Fitting an antibody to an inhibitor I9 domain

The surface this antibody covers runs across strands, helices and loops, mixing aromatic and aliphatic side chains with charged ones. It belongs to an inhibitor I9 domain-containing protein from Dinoroseobacter, of which the sequence here may be a single domain.

Target: MDTTLKVHIGLKPQAAQTLKALPSEARDAWVEKHIHAHPVTFETFETYGFLSCTLDRADMLSTVKAAPEVDWVEIDRKMSAI

The starting binder, an Fv of heavy and light variable domains: VH: QVQLVQSGAEVKKPGASVKVSCKASGYTFTPAYMNWVRQAPGQGLEWMGNIYFLDGDTNYNEKFKNRVTMTRDTSTSTVYMELSSLRSEDTAVYYCARPLYVDGDYWGQGTLVTVSS VL: DIVMTQSPDSLAVSLGERATINCKSSQSIYYPSLGSNMLTWYQQKPGQPPKLLIYWASTRASGVPDRFSGSGSGTDFTLTISSLQAEDVAVYYCQNEGKLPFTFGGGTKVEIK

Predicted starting complex, target first:
């Protein structure tokens, strides 16, 4: 099984408005279908306007970035010293 | 679209402090690490530390740990690096940098800090 | 601290010929959740900030010409410029981004022979 990757995703304004308008129970499915990522929480979206997600594999980064709804993708490297 | 704009050049005397700002513009807030890297004239690159923009958590290069403080202001999308007890060997260009690997990286234009008597 | 050792310190290469720059880390910089070595290559021209070329040891950054490639395994890494162009005259740096502190190599100056 591939190691999952934590990411933050900025949406284009129209996509963000669409997601904001959805019922909370429909948001996971929308993100998985259109963004190709698994939401961890929507707290960051509600507070700061970006998504916090995981990817099944690192090679999914190019797929996520290519999605028309996506403005930017940033890898979450927050970690203790190894 | 993203630009990192740093504060202007500084001239300081030994023993003083300097605080360099780095403002992100042209994009919405992001939670990523901002790195600080310096380069003395004619020398290589030296990593000073970073700050996680979302929560303000820091990692410092031990060389600077007792003299460097990094802070951020999420409302203005700005990070700060303060270096105290300045010495002549701290004369350098100081860069902020944010790696967005899929979209490339972003570096500030650099801030020259000159420490002289 | 992880020491990043670049070689050579300077390199003169004829236009159109291959340039090879080596970087060795004193410890592993492998990041298991990415399945990659966190080795980054930068290009820096006088009066400019560094520019990202390669990340994760072998992944070319957006907009970087195909003649730049990164490779390596374990602790030994290589940046290759397959056909040197005039605009490739610069200093090249490797950086450890896998293990704090995120140290740089000493740099390699590439010139036209």
């Amino acid at each position: 099984m591939d190691t999952t990757l934590k990411v933050h995703i900025g949406l284009k304004p129209q996509a963000a408005q669409t997601l904001k308008a959805l019922p909370s129970e429909a948001r996971d499915a929308w993100v998985e279908k259109h963004i190709h990522a698994h939401p961890v929480t929507f707290e960051t979206f509600e507070t700061y306007g970006f998504l916090s997600c995981t990817l099944d594999r690192a090679d999914m980064l190019s797929t996520v970035k290519a999605a028309p709804e996506v403005d930017w993708v940033e890898i979450d490297r927050k970690m203790s010293a190894i | 679209q993203v630009q990192l704009v740093q504060s202007g050049a500084e001239v300081k005397k030994p023993g003083a402090s300097v605080k360099v700002s780095c403002k992100a513009s042209g994009y919405t807030f992001t939670p990523a690490y901002m790195n600080w890297v310096r380069q003395a004239p004619g020398q290589g690159l030296e990593w000073m530390g970073n700050i996680y923009f979302l929560d303000g958590d820091t990692n410092y290069n031990e060389k600077f740990k007792n003299r460097v403080t990094m802070t951020r202001d999420t409302s203005t999308s700005t990070v700060y690096m303060e270096l105290s007890s300045l010495r002549s060997e701290d004369t350098a260009v100081y860069y902020c940098a944010r790696p967005l690997y899929v979209d490339g990286d972003y570096w500030g234009q650099g801030t020259l800090v000159t420490v002289s008597s | 601290d992880i020491v990043m050792t670049q070689s050579p310190d300077s390199l003169a290469v004829s236009l159109g010929e291959r340039a090879t720059i080596n970087c060795k880390s004193s410890q592993s910089i492998y990041y298991p959740s990415l399945g990659s070595n966190m080795l980054t290559w930068y290009q820096q021209k006088p009066g400019q900030p560094p520019k990202l070329l390669i990340y994760w040891a072998s992944t070319r950054a957006s907009g970087v010409p195909d003649r730049f490639s990164g490779s390596g395994s374990g602790t030994d890494f290589t940046l290759t410029i397959s056909s040197l162009q005039a605009e490739d005259v610069a200093v090249y740096y490797c950086q450890n981004e896998g293990k704090l502190p995120f140290t740089f190599g000493g740099g390699t100056k590439v010139e036209i022979k």

Every structure below, and every gain, loss or tie, is computed rather than measured. Numbering is sequential along each chain. Binder residues are marked heavy or light, and unmarked residues are the target's. Each variant is built on the running best, initially the starting design.

Heavy L54 rests against Y48, while light F102 grazes R77. How does predicted affinity respond to heavy L54W/light F102E?

Result: It holds steady, and neither mutation is kept. The tryptophan reaches H8, Y48, F50 and K78, and the glutamate forms a salt bridge with R77. However, the pose shifts and heavy F29 leaves Y48 and F50, so gains and losses may cancel.

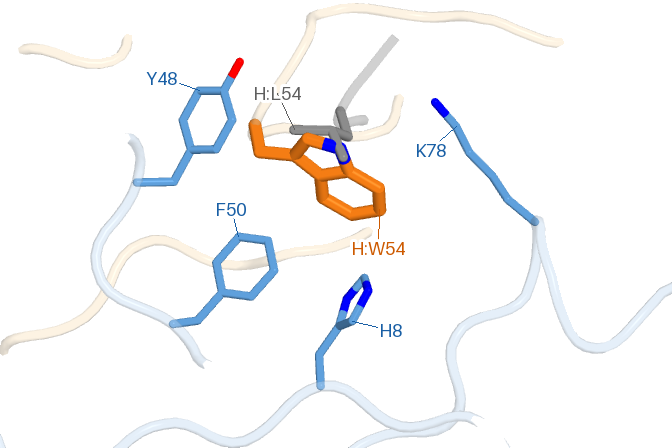
Heavy L54W near H8, Y48, F50 and K78, with the old side chain gray, the new one orange and target residues blue. Dashes in these pictures mark polar contacts in a single prediction; the discussion ignores those that don't recur across predictions.

Heavy T30 touches W72, and heavy Y33 lies against K78. Would heavy T30A/Y33T hold the target more firmly?

Result: No, about as firmly in the model, so the starting design stays. The alanine only brushes F50, while the new threonine makes a backbone hydrogen bond to E74, perhaps offsetting the lost packing.

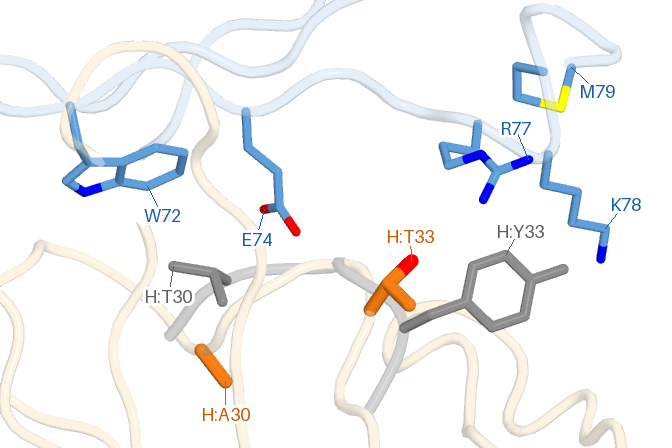
Heavy T30A/Y33T with W72, E74, R77, K78 and M79.

Heavy Y33 and heavy Y52 both contact K78, and the latter also hydrogen-bonds to D76. Does heavy Y33K/Y52F enhance binding?

Result: No, predicted binding is greatly diminished, and the pair is dropped. No reliable pose emerges. A lysine beside R77 and K78 may be repelled, and phenylalanine lacks tyrosine's hydrogen-bonding hydroxyl.

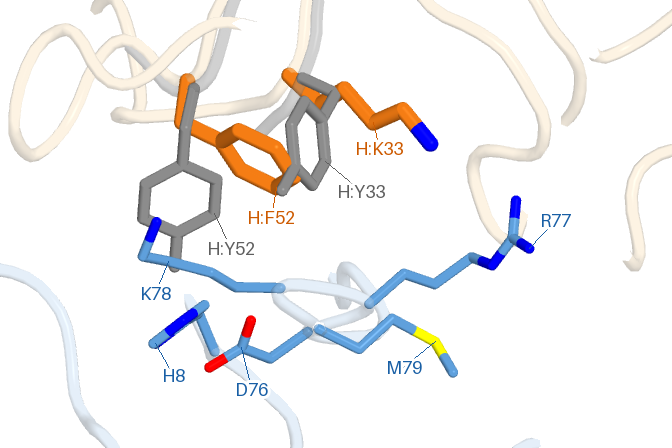
Heavy Y33K/Y52F laid onto the earlier design's pose, near D76, R77 and K78.

Heavy Y52N/light L100T changes that same tyrosine beside D76 and K78, plus a leucine with no lasting target contact. Should it bind worse than the running best?

Result: Yes, it is predicted to bind worse and is set aside. Its placement is too uncertain to read contacts from, though asparagine may be too small to replace the ring's packing.

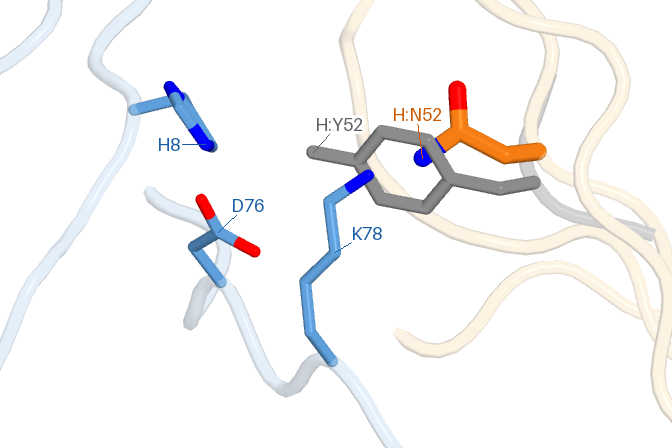
Heavy Y52N with H8, D76 and K78.

Light K99 makes no consistent contact with the target. Does light K99Y make a better or a worse binder?

Result: Neither; the prediction is comparable, and the lysine stays. The tyrosine also fails to engage, and a new hydrogen bond from heavy Y101 to R77 brings no evident benefit.

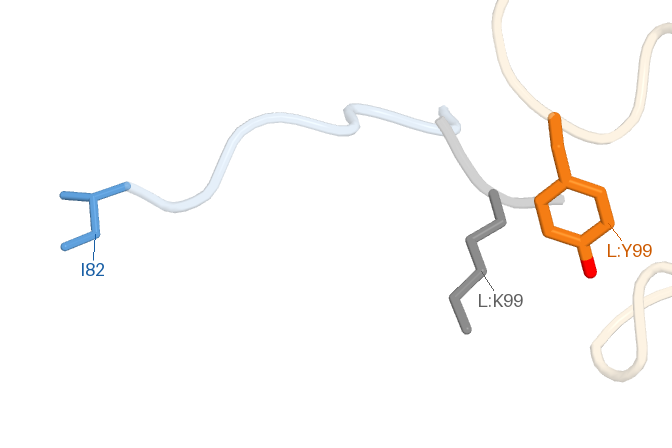
Light K99Y with the target's I82.

Heavy F29 sits against Y48 and F50, and heavy Y33 against K78. What happens to affinity with heavy F29V/Y33R?

Result: Predicted affinity falls sharply, and the variant is discarded without a dependable pose. Positive charge near K78 is again a suspect, although shrinking the phenylalanine could also cost aromatic packing.

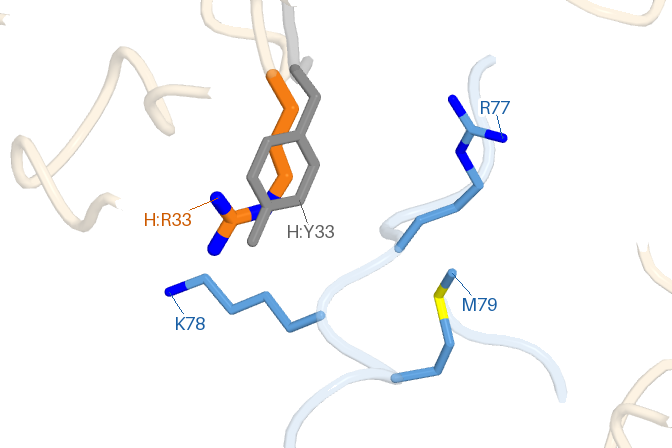
Heavy Y33R with R77, K78 and M79.

Heavy Y101 only skims I75 and R77, while light E97 makes a backbone hydrogen bond to R77. Is the target held more firmly after heavy Y101N/light E97D?

Result: Yes, more firmly by prediction, and this becomes the running best. The asparagine hydrogen-bonds to E74, and the aspartate adds a salt bridge to R77 while keeping the backbone bond. Heavy Y52 loses its hydrogen bond to D76. Shorter polar side chains may fit this charged stretch better, but neither mutation can be credited alone.

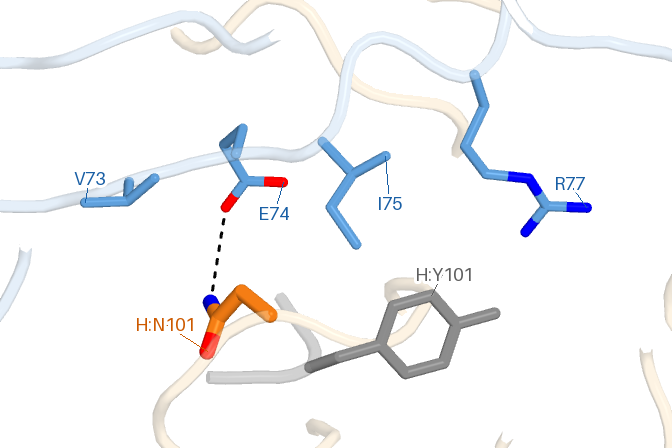
Heavy Y101N with V73, E74, I75 and R77.

In this running best, heavy T30 contacts W72 and heavy A32 hardly reaches E74. Is binding enhanced by heavy T30L/A32S?

Result: Yes, modelled binding is enhanced, and both mutations carry forward. The leucine settles on Y48, the serine fits against E74, and heavy T28 takes up contact with W72. The pair plausibly matches its surroundings, placing a hydrocarbon beside an aromatic ring and a hydroxyl beside an acid.

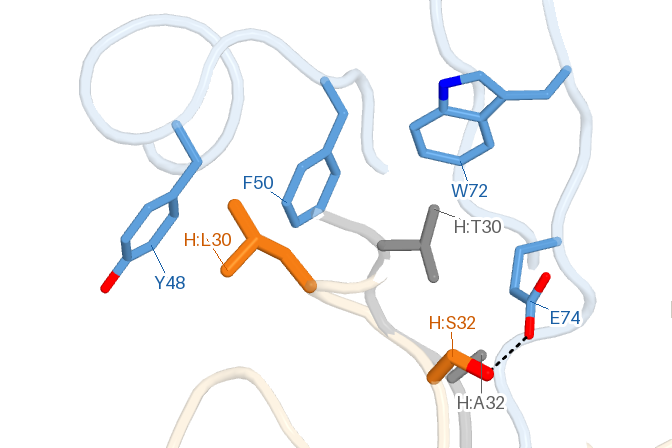
Heavy T30L/A32S with Y48, F50, W72 and E74.

Light F102 has only a glancing contact with R77. Should we expect light F102D to bind worse?

Result: No, it computes about the same, and the phenylalanine stays. Unlike the earlier glutamate, the aspartate finds no steady partner. Neither variant suggests that an acid here adds much.

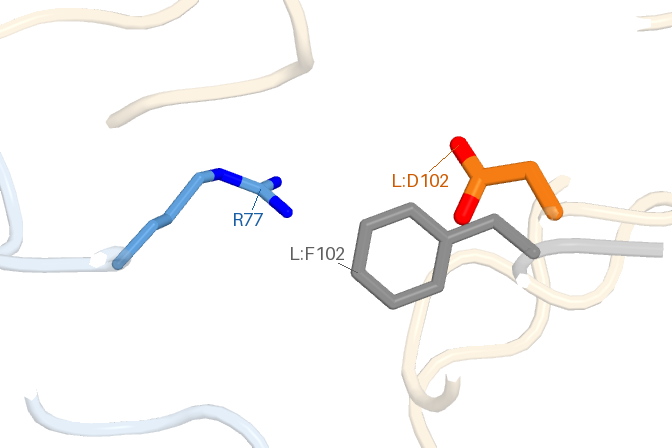
Light F102D with the target's R77.

Light P32 just brushes T3. Is the binder better or worse with light P32F?

Result: Neither; predicted binding is comparable, so the proline remains. The phenylalanine reaches M1, but chain ends are often mobile and may offer little to grip.

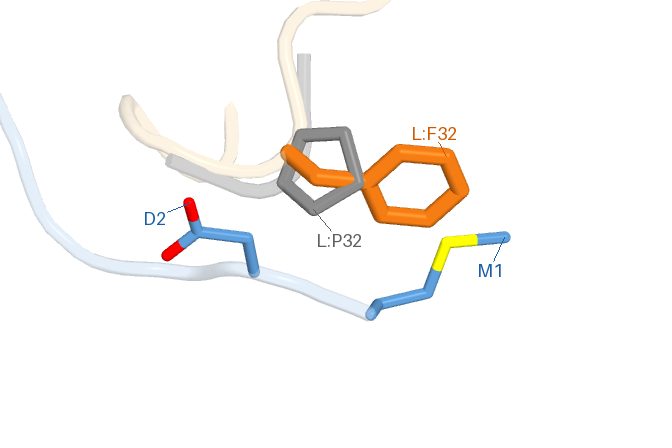
Light P32F with M1 and D2.

Heavy D57 forms a salt bridge with K78. Heavy V102 nestles among L61, K65 and V73, with a backbone hydrogen bond to K65. How does heavy D57E/V102F change affinity?

Result: Predicted affinity stays level, and the running best is unchanged. The glutamate preserves the salt bridge and hydrogen-bonds to S80, while the phenylalanine retains only L61. This may be an even trade.

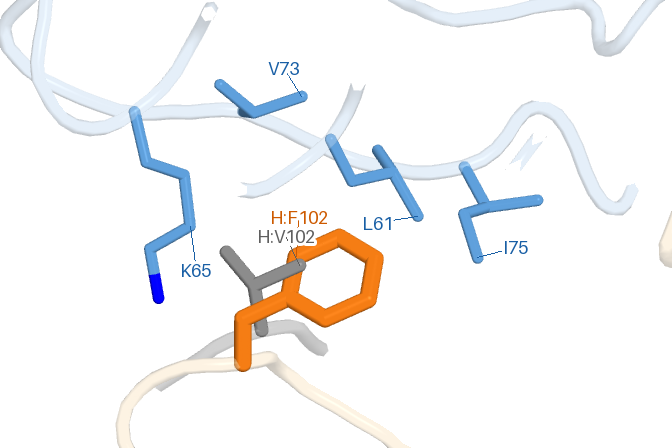
Heavy V102F with L61, K65, V73 and I75.

Light N37 has no stable contact with the target. Would light N37D tighten the hold?

Result: Yes, the computed hold is firmer, making this the running best. The aspartate has no direct partner either, so its own contacts do not explain the gain. Elsewhere, heavy Y33 hydrogen-bonds to the M79 backbone, light L100 meets M79 and heavy V102 meets I75, while some other contacts lapse. The mutation might adjust the loops or attract the target's basic residues from a distance.

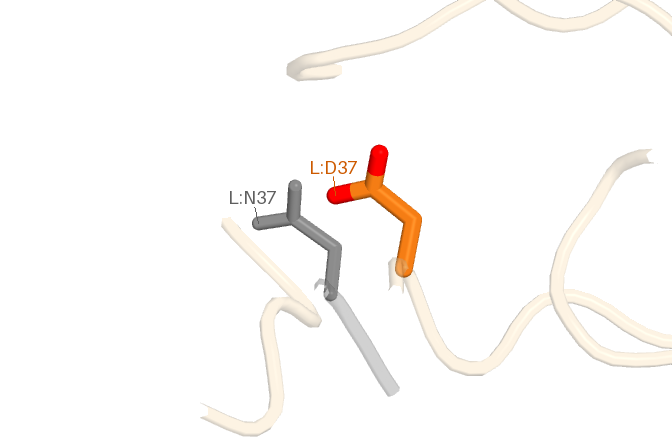
Light N37D, with no target residue close enough to draw.

Heavy Y52 now leans on K78, and light L34 on L5 and I75. Does heavy Y52Q/light L34Y improve binding?

Result: No, predicted binding is much diminished, and the pair is rejected. The new light-chain tyrosine keeps the leucine's partners, whereas the glutamine loses touch with the target. That points toward the missing heavy-chain ring, without clearing the other mutation.

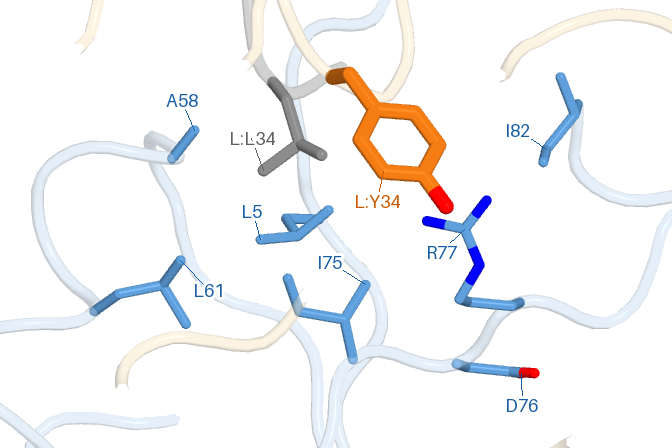
Light L34Y with target residues including L5, L61 and I75.

Heavy Y33 lies along K78 and M79 and bonds to the M79 backbone, while light D97 has a backbone hydrogen bond to R77. Should heavy Y33E/light D97E bind worse than the running best?

Result: Yes, worse in the prediction, so it is not kept. Both glutamates form salt bridges with R77, but the tyrosine's contacts disappear, along with light-chain packing on M79 and the bridge from heavy D103 to K65. The new charge pairs apparently cannot repay those losses.

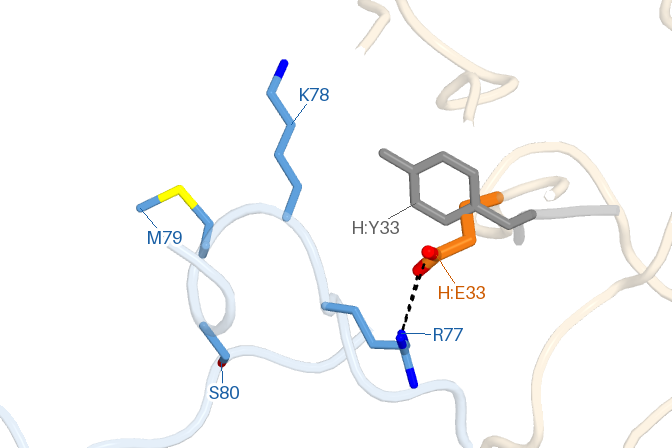
Heavy Y33E with R77, K78, M79 and S80.

Heavy Y52 contacts K78, and light S33 contacts L5. Does heavy Y52F/light S33L give a better or a worse binder?

Result: A worse one, as modelled, and the running best stands. The phenylalanine still meets K78, while the leucine touches T3 in place of L5. Either mutation could be responsible, as each removes a hydroxyl.

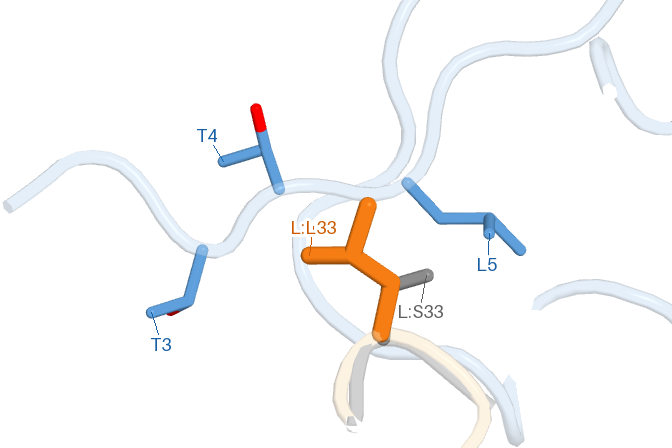
Light S33L with T3, T4 and L5.

Heavy L54 rests on Y48, and light G35 has no regular target partner. What does heavy L54P/light G35R do to affinity?

Result: Predicted affinity drops steeply, and the variant is left behind. Neither new residue engages the target, and light L100 and light F102 lose M79. Introducing a proline or replacing a glycine can distort a loop, and the added positive charge may also be unwelcome.

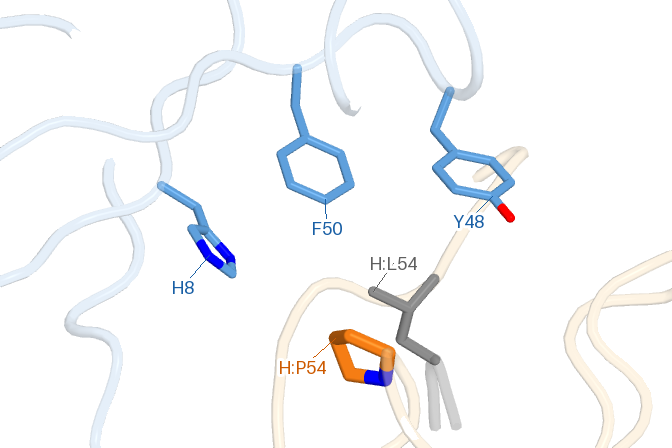
Heavy L54P with H8, Y48 and F50.

The overall best carries heavy T30L/A32S/Y101N and light N37D/E97D. It is predicted to bind far better than the start, with moderate confidence in the modelled interface.

Final design: VH: QVQLVQSGAEVKKPGASVKVSCKASGYTFLPSYMNWVRQAPGQGLEWMGNIYFLDGDTNYNEKFKNRVTMTRDTSTSTVYMELSSLRSEDTAVYYCARPLNVDGDYWGQGTLVTVSS VL: DIVMTQSPDSLAVSLGERATINCKSSQSIYYPSLGSDMLTWYQQKPGQPPKLLIYWASTRASGVPDRFSGSGSGTDFTLTISSLQAEDVAVYYCQNDGKLPFTFGGGTKVEIK

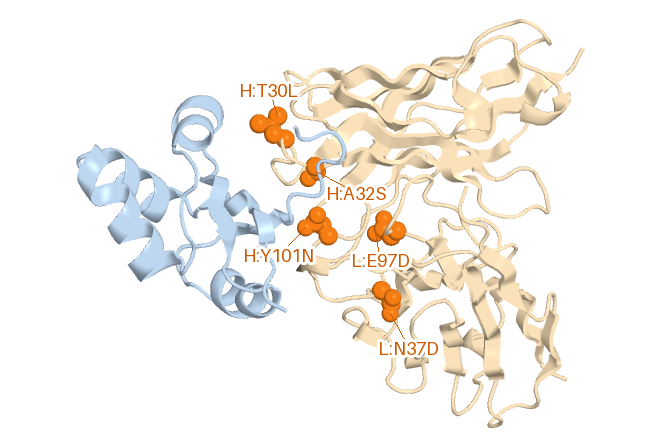
The final complex, with the target pale blue, the binder pale orange and side chains that differ from the start as orange spheres.

The predictions favor hydrophobic side chains over the target's nonpolar patches. Heavy L30, heavy P31 and heavy L54 cover the aromatic area around Y48 and F50, while heavy V102, light L34 and light W56 gather around I75. Light L100 and light F102 meet M79. Near E74, small polar residues are favored, with heavy S32 and heavy N101 joining a salt bridge from heavy R98.

Around the basic residues, the predictions favor acids together with tyrosines. Heavy D55 and heavy D57 pair with K78, heavy D103 pairs with K65, and light D97 hydrogen-bonds to R77, while light D37 seems to help indirectly. Heavy Y33 and heavy Y52 supply the packing against K78.

The cautions all come from paired mutations, so they are tentative. Predicted binding falls in every variant that replaces heavy Y52 or puts either charge at heavy position 33, although threonine is tolerated at the latter. The predictions also argue against combining proline at heavy position 54 with arginine at light position 35, and against giving up established packing for an extra salt bridge.